# Designing a nanobody against a VapC family toxin

The target is a type II toxin-antitoxin system VapC family toxin from Acidocella sp.

Target sequence: MVLLDTPSLLWWINRDNKLSPRALGAIEAERPGGEIIVSTLSAYQIARWVHEGRLELSMSPADWFARLQAAPEITLAPIDAPLALQAAPLPLAHAAARLLIAQARRLNCPLITQNPALAGAGLAKIIW

Starting nanobody, numbered sequentially along its chain: QVQLVESGGGLVQAGDSLRLSCAASGRDPNIAVAGWFRQALGKEREFVAVIVLRSGRLYYTDSVKGRFTISRDNAKNTVYLQMNSLKPEDTAVYYCARIAGIWSRDDRSPDKVNYWGQGTQVTVSS

Here is the predicted structure of the unmutated complex.
């Protein structure tokens, strides 16, 4: 299984070439097993970016995520209180980064991210 | 599939106005953004203006703000570019565009465009 950060999810869905070939290969390898993992943090981030006018979709964020959740290759990973508690002490500047790393650790899977702060931190396995 | 046809280009003098039209035929329910790009001789195609179809938000490249206005007519499936106070540096082929799926205002690359028109020439003489 692989966990996607929100930019990687968006680039993958949109077939964007900003997604590296190695990241694309790792994601596509998990398609048959339905083990492309998307955090529910991504629902918050996408809805927030749409609200701010930074990101635009052809449909509401709710409808967009309902279609994503229905895809057989996608598994949603929720954020719960134990995960939030495990994320809080992580030595990363941003809450989203702490939660995502904690989620990759709980799942014992690689994180797909271009973020250099996460790649350099040594806190989880990173694929890019 | 969507086909785009531009009209309204021409030769004008500096300070003049032109209105470009882009009629769309066919259908793609995933289109999120409609707009205009331009390409001057010897340069890469560049972002000019877009309208976000769901929200009505407008975005312009800095060099045209206050002079150009993008608008739409949903009944005619047409997008317009009103170009006022035209300058010689506005001389280019203008392309109508549609972007499907996901668009970020921070990524205005022509590589994000899914449907192009054939272009209309705008020439502004001094």
């Amino acid at each position: 299984m692989v966990l996607l950060d929100t930019p990687s999810l968006l680039w993958w869905i949109n077939r964007d070439n900003k997604l590296s070939p190695r990241a694309l290969g790792a994601i596509e390898a998990e398609r048959p097993g339905g083990e492309i993992i998307v955090s529910t943090l991504s629902a918050y981030q996408i809805a927030r970016w749409v609200h701010e006018g930074r990101l635009e979709l052809s449909m509401s964020p709710a409808d967009w995520f309902a279609r994503l959740q229905a895809a057989p290759e996608i598994t949603l990973a929720p954020i719960d209180a134990p995960l939030a508690l495990q994320a809080a002490p992580l030595p990363l500047a941003h809450a989203a980064a702490r939660l995502l790393i904690a989620q990759a650790r709980r799942l014992n899977c690689p994180l797909i991210t271009q973020n250099p702060a996460l790649a350099g931190a040594g806190l989880a396995k990173i694929i890019w | 599939q969507v086909q785009l046809v531009e009209s309204g280009g021409g030769l004008v003098q500096a300070g003049d106005s032109l209105r470009l039209s882009c009629a769309a035929s066919g259908r793609d329910p995933n289109i999120a953004v409609a707009g205009w790009f331009r390409q001057a001789l010897g340069k890469e195609r560049e972002f000019v203006a877009v309208i976000v179809l769901r929200s009505g938000r407008l975005y312009y490249t800095d060099s045209v703000k206050g002079r150009f206005t993008i608008s739409r007519d949903n009944a005619k499936n047409t997008v317009y570019l009103q170009m006022n106070s035209l300058k010689p540096e506005d001389t280019a082929v203008y392309y109508c565009a549609r972007i499907a799926g996901i668009w970020s205002r921070d990524d205005r690359s022509p590589d994000k465009v899914n449907y192009w028109g054939q272009g209309t020439q705008v020439t502004v003489s001094s």

All structures and outcomes here are computed predictions, and none has been tested by experiment.

## Trial 1: S104F + K112R

In the binder's CDR3 loop, S104 hydrogen-bonds to the backbone of target R54, while K112 forms a salt bridge with target D16 near the like-charged K18. How would you rate S104F + K112R for binding?

Prediction: Beneficial, most likely. Both changes are carried forward.

F104 lies against target L10, W49 and L55, and R112 rests on target N14 without the salt bridge. Covering a hydrophobic patch with an aromatic ring plausibly helps, though the trial does not separate the two changes.

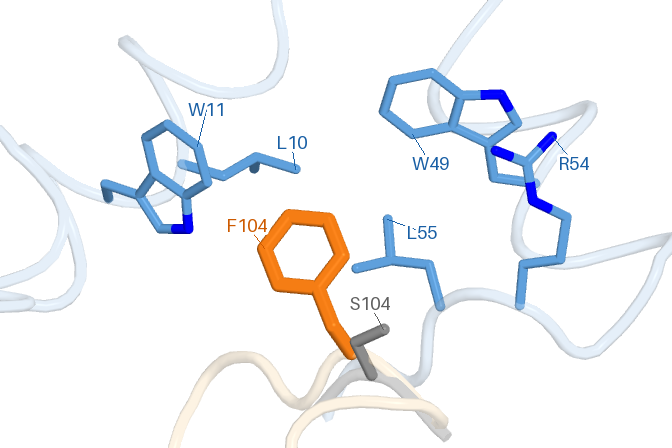
S104F beside target L10, W11, W49, R54 and L55, with the old side chain gray, the new one orange and target residues blue. Only one of the repeated predictions is pictured each time, with dashes for its possible hydrogen bonds; the description keeps to bonds found in a majority of the models.

## Trial 2: I102H + W103K

In CDR3, I102 touches target L10, I13, N14, L55, L57 and W64, and its backbone hydrogen-bonds to N14. Binder W103 leans on target E56 and pairs with its backbone. Can you tell whether I102H + W103K damages the interface?

Prediction: Yes, binding likely suffers badly. The best design so far stands.

The variant cannot be placed reliably on the target, so its contacts are unknown. Polar and charged side chains may be poor substitutes for hydrophobic bulk here, but either change could be responsible.

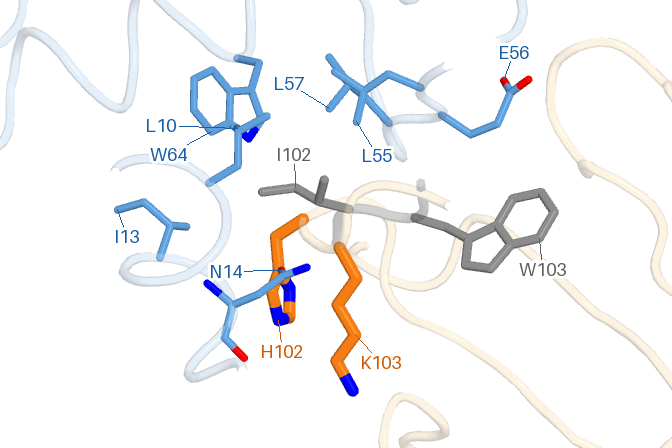
I102H + W103K laid onto the earlier design's pose, with target L10, I13, N14, L55, E56, L57 and W64.

## Trial 3: F104L

Binder F104 covers target L10, W49 and L55. If F104L were the only difference from the best design so far, would binding remain the same?

Prediction: No, it is expected to fall sharply. F104 stays.

L104 reaches only target L55, and binder I102 loses touch with target I13. Leucine is also hydrophobic, so the patch appears to need the reach and flat face of a ring as well.

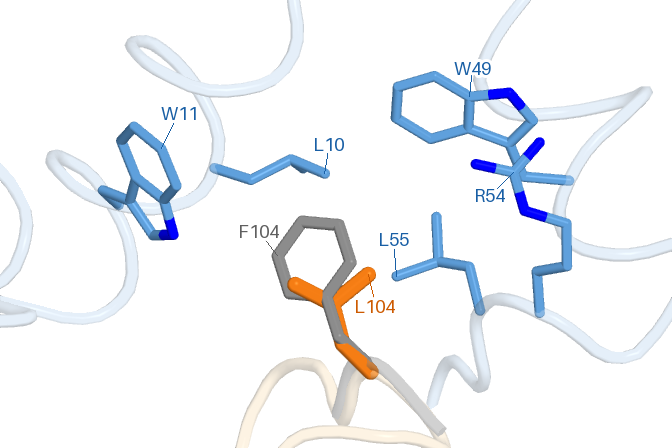
F104L beside target L10, W11, W49, R54 and L55.

## Trial 4: G56D + I102F

G56, in CDR2, has no lasting contact with the target. Binder I102 sits among target L10, I13, N14, L55, L57 and W64. How does G56D + I102F look for binding?

Prediction: Promising, as modelled binding improves. Both changes are kept.

F102 settles against target L10, W11, N14 and L55, while D56 still has no steady partner. Target D16 gains a salt bridge with binder R112 and is no longer close to the like-charged binder D107. Aromatic packing with W11 and better charge pairing may explain the gain, though neither change is tested alone.

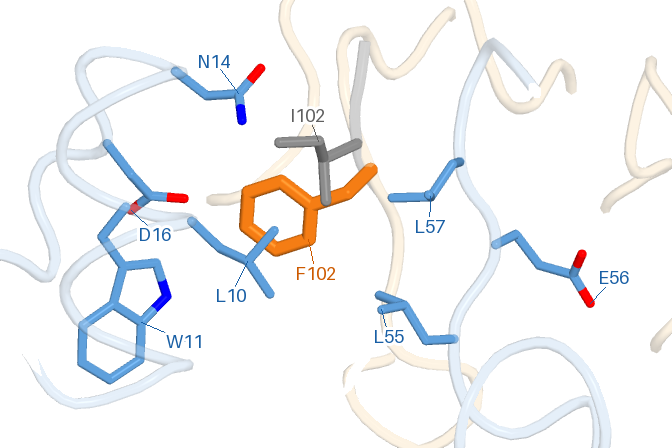
I102F beside target L10, W11, N14, D16, L55, E56 and L57.

## Trial 5: V52A

V52, in CDR2, presses against E56 on a target strand. What is V52A likely to do to binding?

Prediction: Likely enhance it. The change joins the best design so far.

A52 still touches target E56, which now also meets binder V33 and hydrogen-bonds with binder S55. Binder A32 reaches target L57, although binder R54 leaves target S58. The smaller side chain seems to let CDR1 and CDR2 close around the strand.

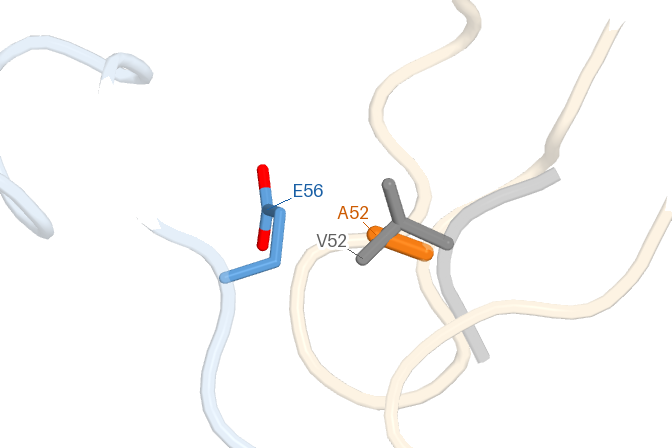
V52A beside target E56.

## Trial 6: F102N + W103F

Binder F102 contacts target L10, W11, N14 and L55, and its neighbour W103 lies along target E56. How would you rate F102N + W103F?

Prediction: Harmful to binding, most likely. Neither change is kept.

N102 retains only target L10 and L55. F103 preserves the packing and backbone pairing with target E56, but binder G101 loses its hydrogen bonds to target S58. Smaller side chains may support the loop less well, with the share of each uncertain.

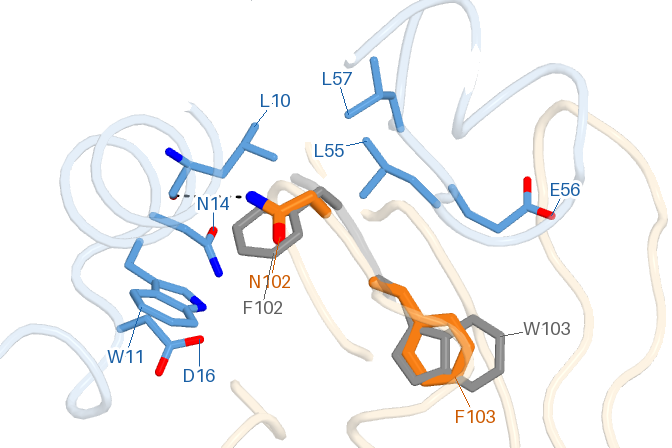
F102N + W103F beside target L10, W11, N14, D16, L55, E56 and L57.

## Trial 7: R54K + F102W

Binder R54, in CDR2, rests on target loop residues M59 and S60, while F102 faces target L10, W11, N14 and L55. Does R54K + F102W damage the interface?

Prediction: Yes, binding likely suffers. The pair is set aside.

K54 touches only target M59. W102 keeps the earlier packing and adds hydrogen bonds to target N14 and the L10 backbone. These contacts do not readily explain the decline.

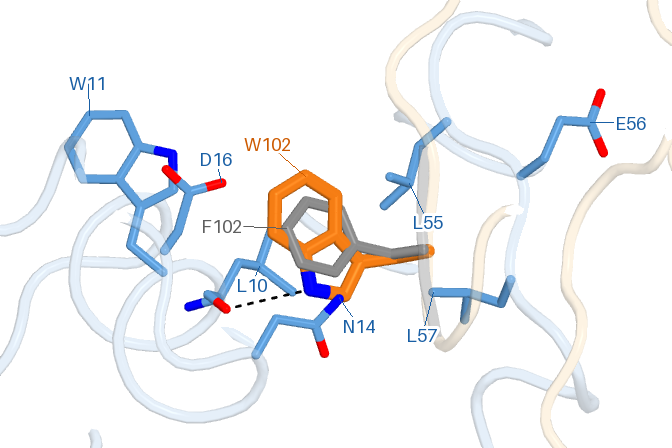
F102W beside target L10, W11, N14, D16, L55, E56 and L57.

## Trial 8: R54N + R57I

Binder R54 touches target M59 and S60. R57, also in CDR2, hydrogen-bonds to the target backbone at V50 and H51, leans on G53 and forms a salt bridge with E56. With R54N + R57I as the only difference, would binding remain the same?

Prediction: No, a large decrease is expected. Both arginines stay.

No dependable bound arrangement emerges. Isoleucine's side chain cannot form hydrogen bonds or salt bridges, and the pair removes positive charge near target E56. Either loss could contribute.

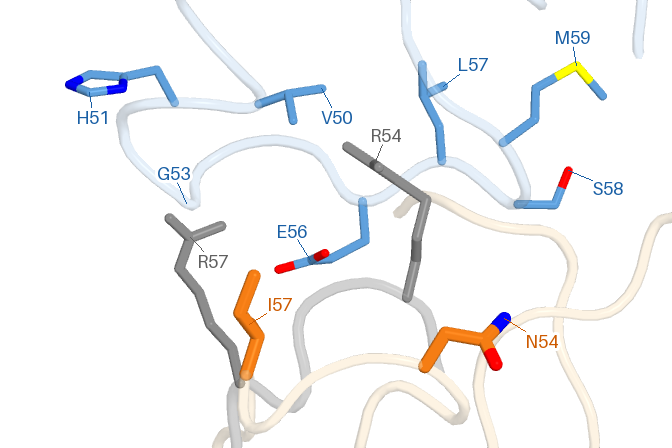
R54N + R57I laid onto the earlier design's pose, with target V50, H51, G53, E56, L57, S58 and M59.

## Trial 9: P29I

P29, in CDR1, only grazes target S58. How does P29I look for binding?

Prediction: Unremarkable, with computed binding about unchanged. P29 is retained.

I29 finds no consistent partner, and binder A32 loses contact with target S58. Position 29 probably lies too near the interface's edge for a larger hydrophobic side chain to help.

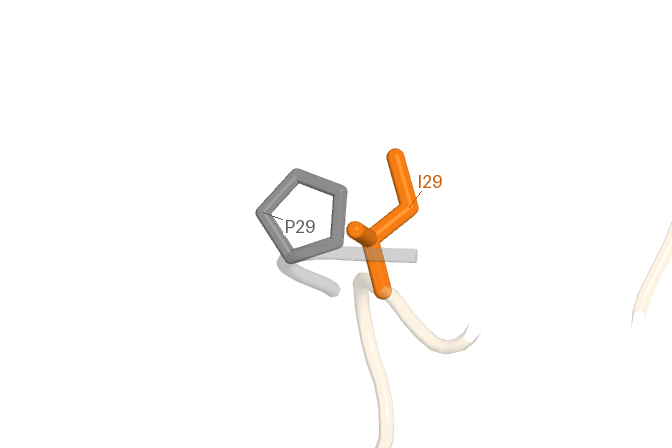
P29I, with no target residue close enough to be drawn.

## Trial 10: G101N

G101, in CDR3, hydrogen-bonds to target S58 through its backbone. What is G101N likely to do to binding?

Prediction: Likely very little. The design keeps G101.

N101 preserves those backbone bonds and adds a hydrogen bond to target N14, while binder N30 loses its bond to target S58. The gain and loss may cancel.

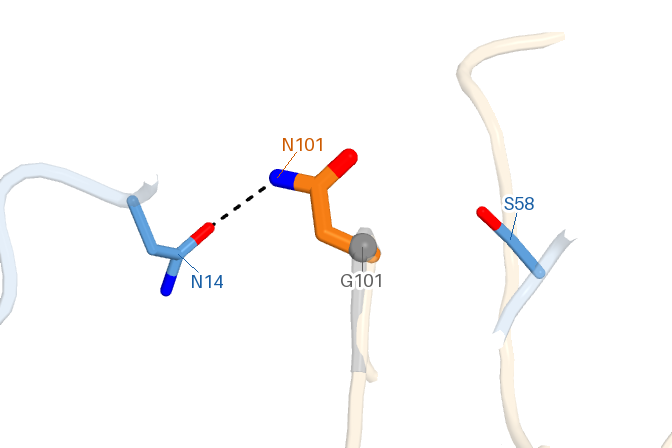
G101N beside target N14 and S58.

## Trial 11: R57Q + F102Y

Binder R57 engages target V50, H51, G53 and E56, and F102 lies against target L10, W11, N14 and L55. How would you rate R57Q + F102Y?

Prediction: Neutral for binding, most likely. The best design so far is unchanged.

Q57 merely brushes target E56. Y102 hydrogen-bonds to target W11 and D16 while touching N14 and L55. Binder R54 gains a hydrogen bond to the backbone of target M59, and G101 loses part of its bonding to target S58. The new polar contacts may offset the lost ones.

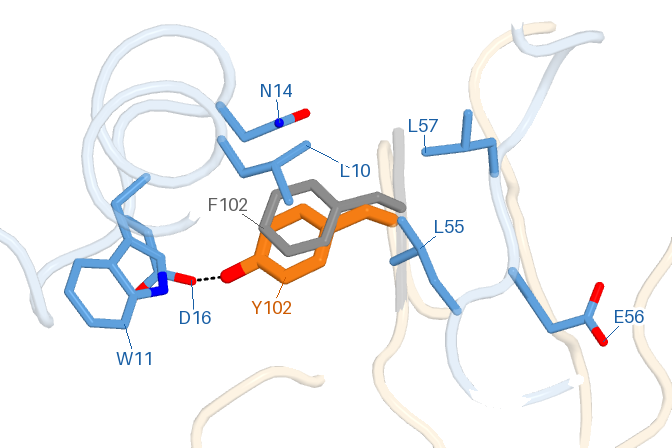
F102Y beside target L10, W11, N14, D16, L55, E56 and L57.

## Trial 12: R54K

Binder R54 lies across target M59 and S60. Can you tell whether R54K alone damages the interface?

Prediction: No, binding likely holds about steady. R54 remains in the design.

K54 touches the same residues, suggesting that another long, positive side chain serves equally well. This points to F102W as the likely liability in trial 7, perhaps because tryptophan is too bulky there.

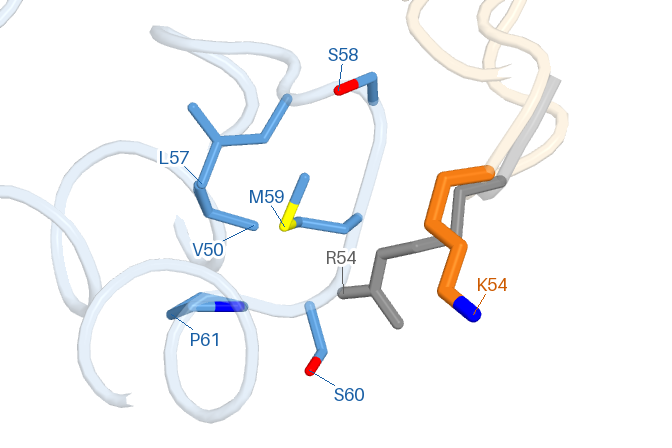
R54K beside target V50, L57, S58, M59, S60 and P61.

## Trial 13: Y59F + D107P

Y59, in CDR2, rests on target E56 and hydrogen-bonds to it and to the G53 backbone. D107, in CDR3, forms a salt bridge with target K18. If Y59F + D107P were the only difference, would binding remain the same?

Prediction: No, it would likely drop steeply. Neither change is adopted.

The variant's position on the target is too uncertain to read contacts from. Phenylalanine lacks tyrosine's hydroxyl, while proline removes a charge and constrains the backbone, so either could be at fault.

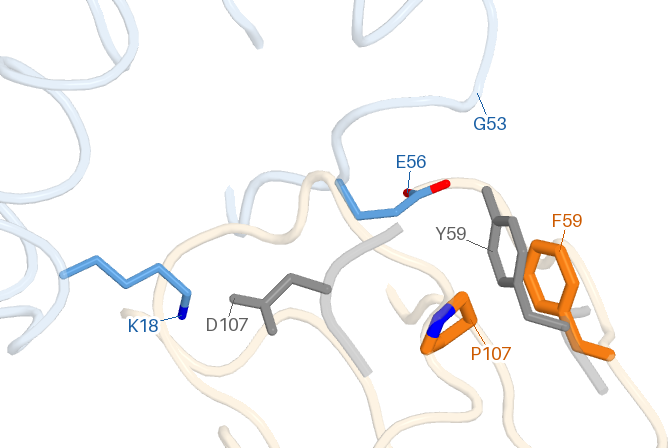
Y59F + D107P beside target K18, G53 and E56.

## Trial 14: R57N + F102Y

Binder R57 pairs its charge with target E56 and also reaches V50, H51 and G53. Binder F102 covers target L10, W11, N14 and L55. How does R57N + F102Y look for binding?

Prediction: Unremarkable, with modelled binding much the same. The pair is not carried forward.

N57 hydrogen-bonds to target E56. Y102 touches target L10, N14 and L55 and hydrogen-bonds to D16, while binder G101 again loses part of its bonding to target S58. A neutral polar residue at 57 seems tolerable, at least alongside Y102.

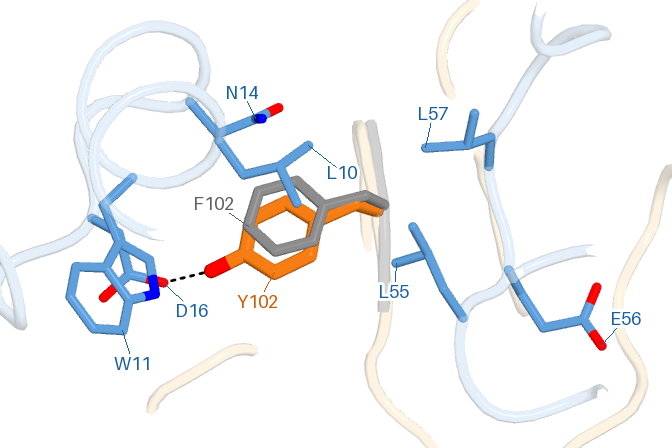
F102Y beside target L10, W11, N14, D16, L55, E56 and L57.

## Trial 15: A32S + W103G

A32, in CDR1, nestles against target L57 and S58. Binder W103 meets target E56 through packing and backbone pairing. What is A32S + W103G likely to do to binding?

Prediction: Likely diminish it greatly. Both changes are dropped.

The binder shifts on the target. S32 has no stable contact, and G103 only skims target N14. Binder N30, V33 and R54 lose their contacts with target S58, E56 and S60, respectively. Flexible glycine may fail to hold CDR3 against the strand, though A32S could contribute.

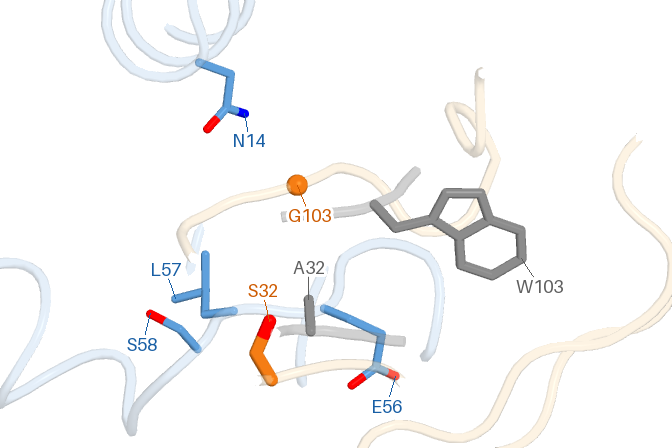
A32S + W103G beside target N14, E56, L57 and S58.

## The design with V52A + G56D + I102F + S104F + K112R

The best design overall comes from trial 5. It is predicted to bind far better than the starting nanobody, and its interface is modelled with confidence.

Final sequence: QVQLVESGGGLVQAGDSLRLSCAASGRDPNIAVAGWFRQALGKEREFVAVIALRSDRLYYTDSVKGRFTISRDNAKNTVYLQMNSLKPEDTAVYYCARIAGFWFRDDRSPDRVNYWGQGTQVTVSS

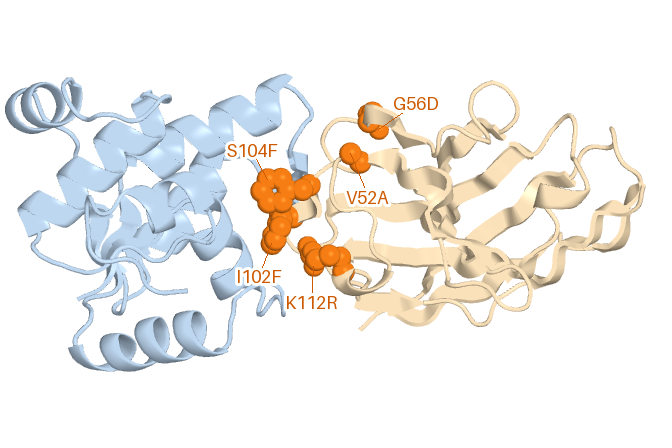
The whole final complex, with the target pale blue, the binder pale orange and side chains that differ from the start as orange spheres.

## What this target wants from a binder

The predictions favor aromatic rings at binder positions 102 and 104, over the hydrophobic surface of target L10, W11, W49 and L55. Phenylalanine far outperforms leucine at 104. At 102, where all evidence comes from paired changes, phenylalanine fits and tyrosine appears acceptable, while tryptophan, histidine and asparagine occur only in poorer designs.

Around target E56 and S58, they favor a small alanine at binder position 52 and backbone pairing from 101 and 103, with tryptophan the safest choice at 103. Binder position 54 accepts arginine or lysine, and 57 takes arginine or, alongside Y102, glutamine or asparagine. Positions 29 and 101 tolerate the substitutions tried.

They also favor keeping binder Y59's hydrogen bonds and the salt bridges from binder D107 and R112 to target K18 and D16. The changes to avoid most are F104L, the pairs that strip the ring from 103, and R54N + R57I and Y59F + D107P, which remove charge and hydrogen-bonding groups together.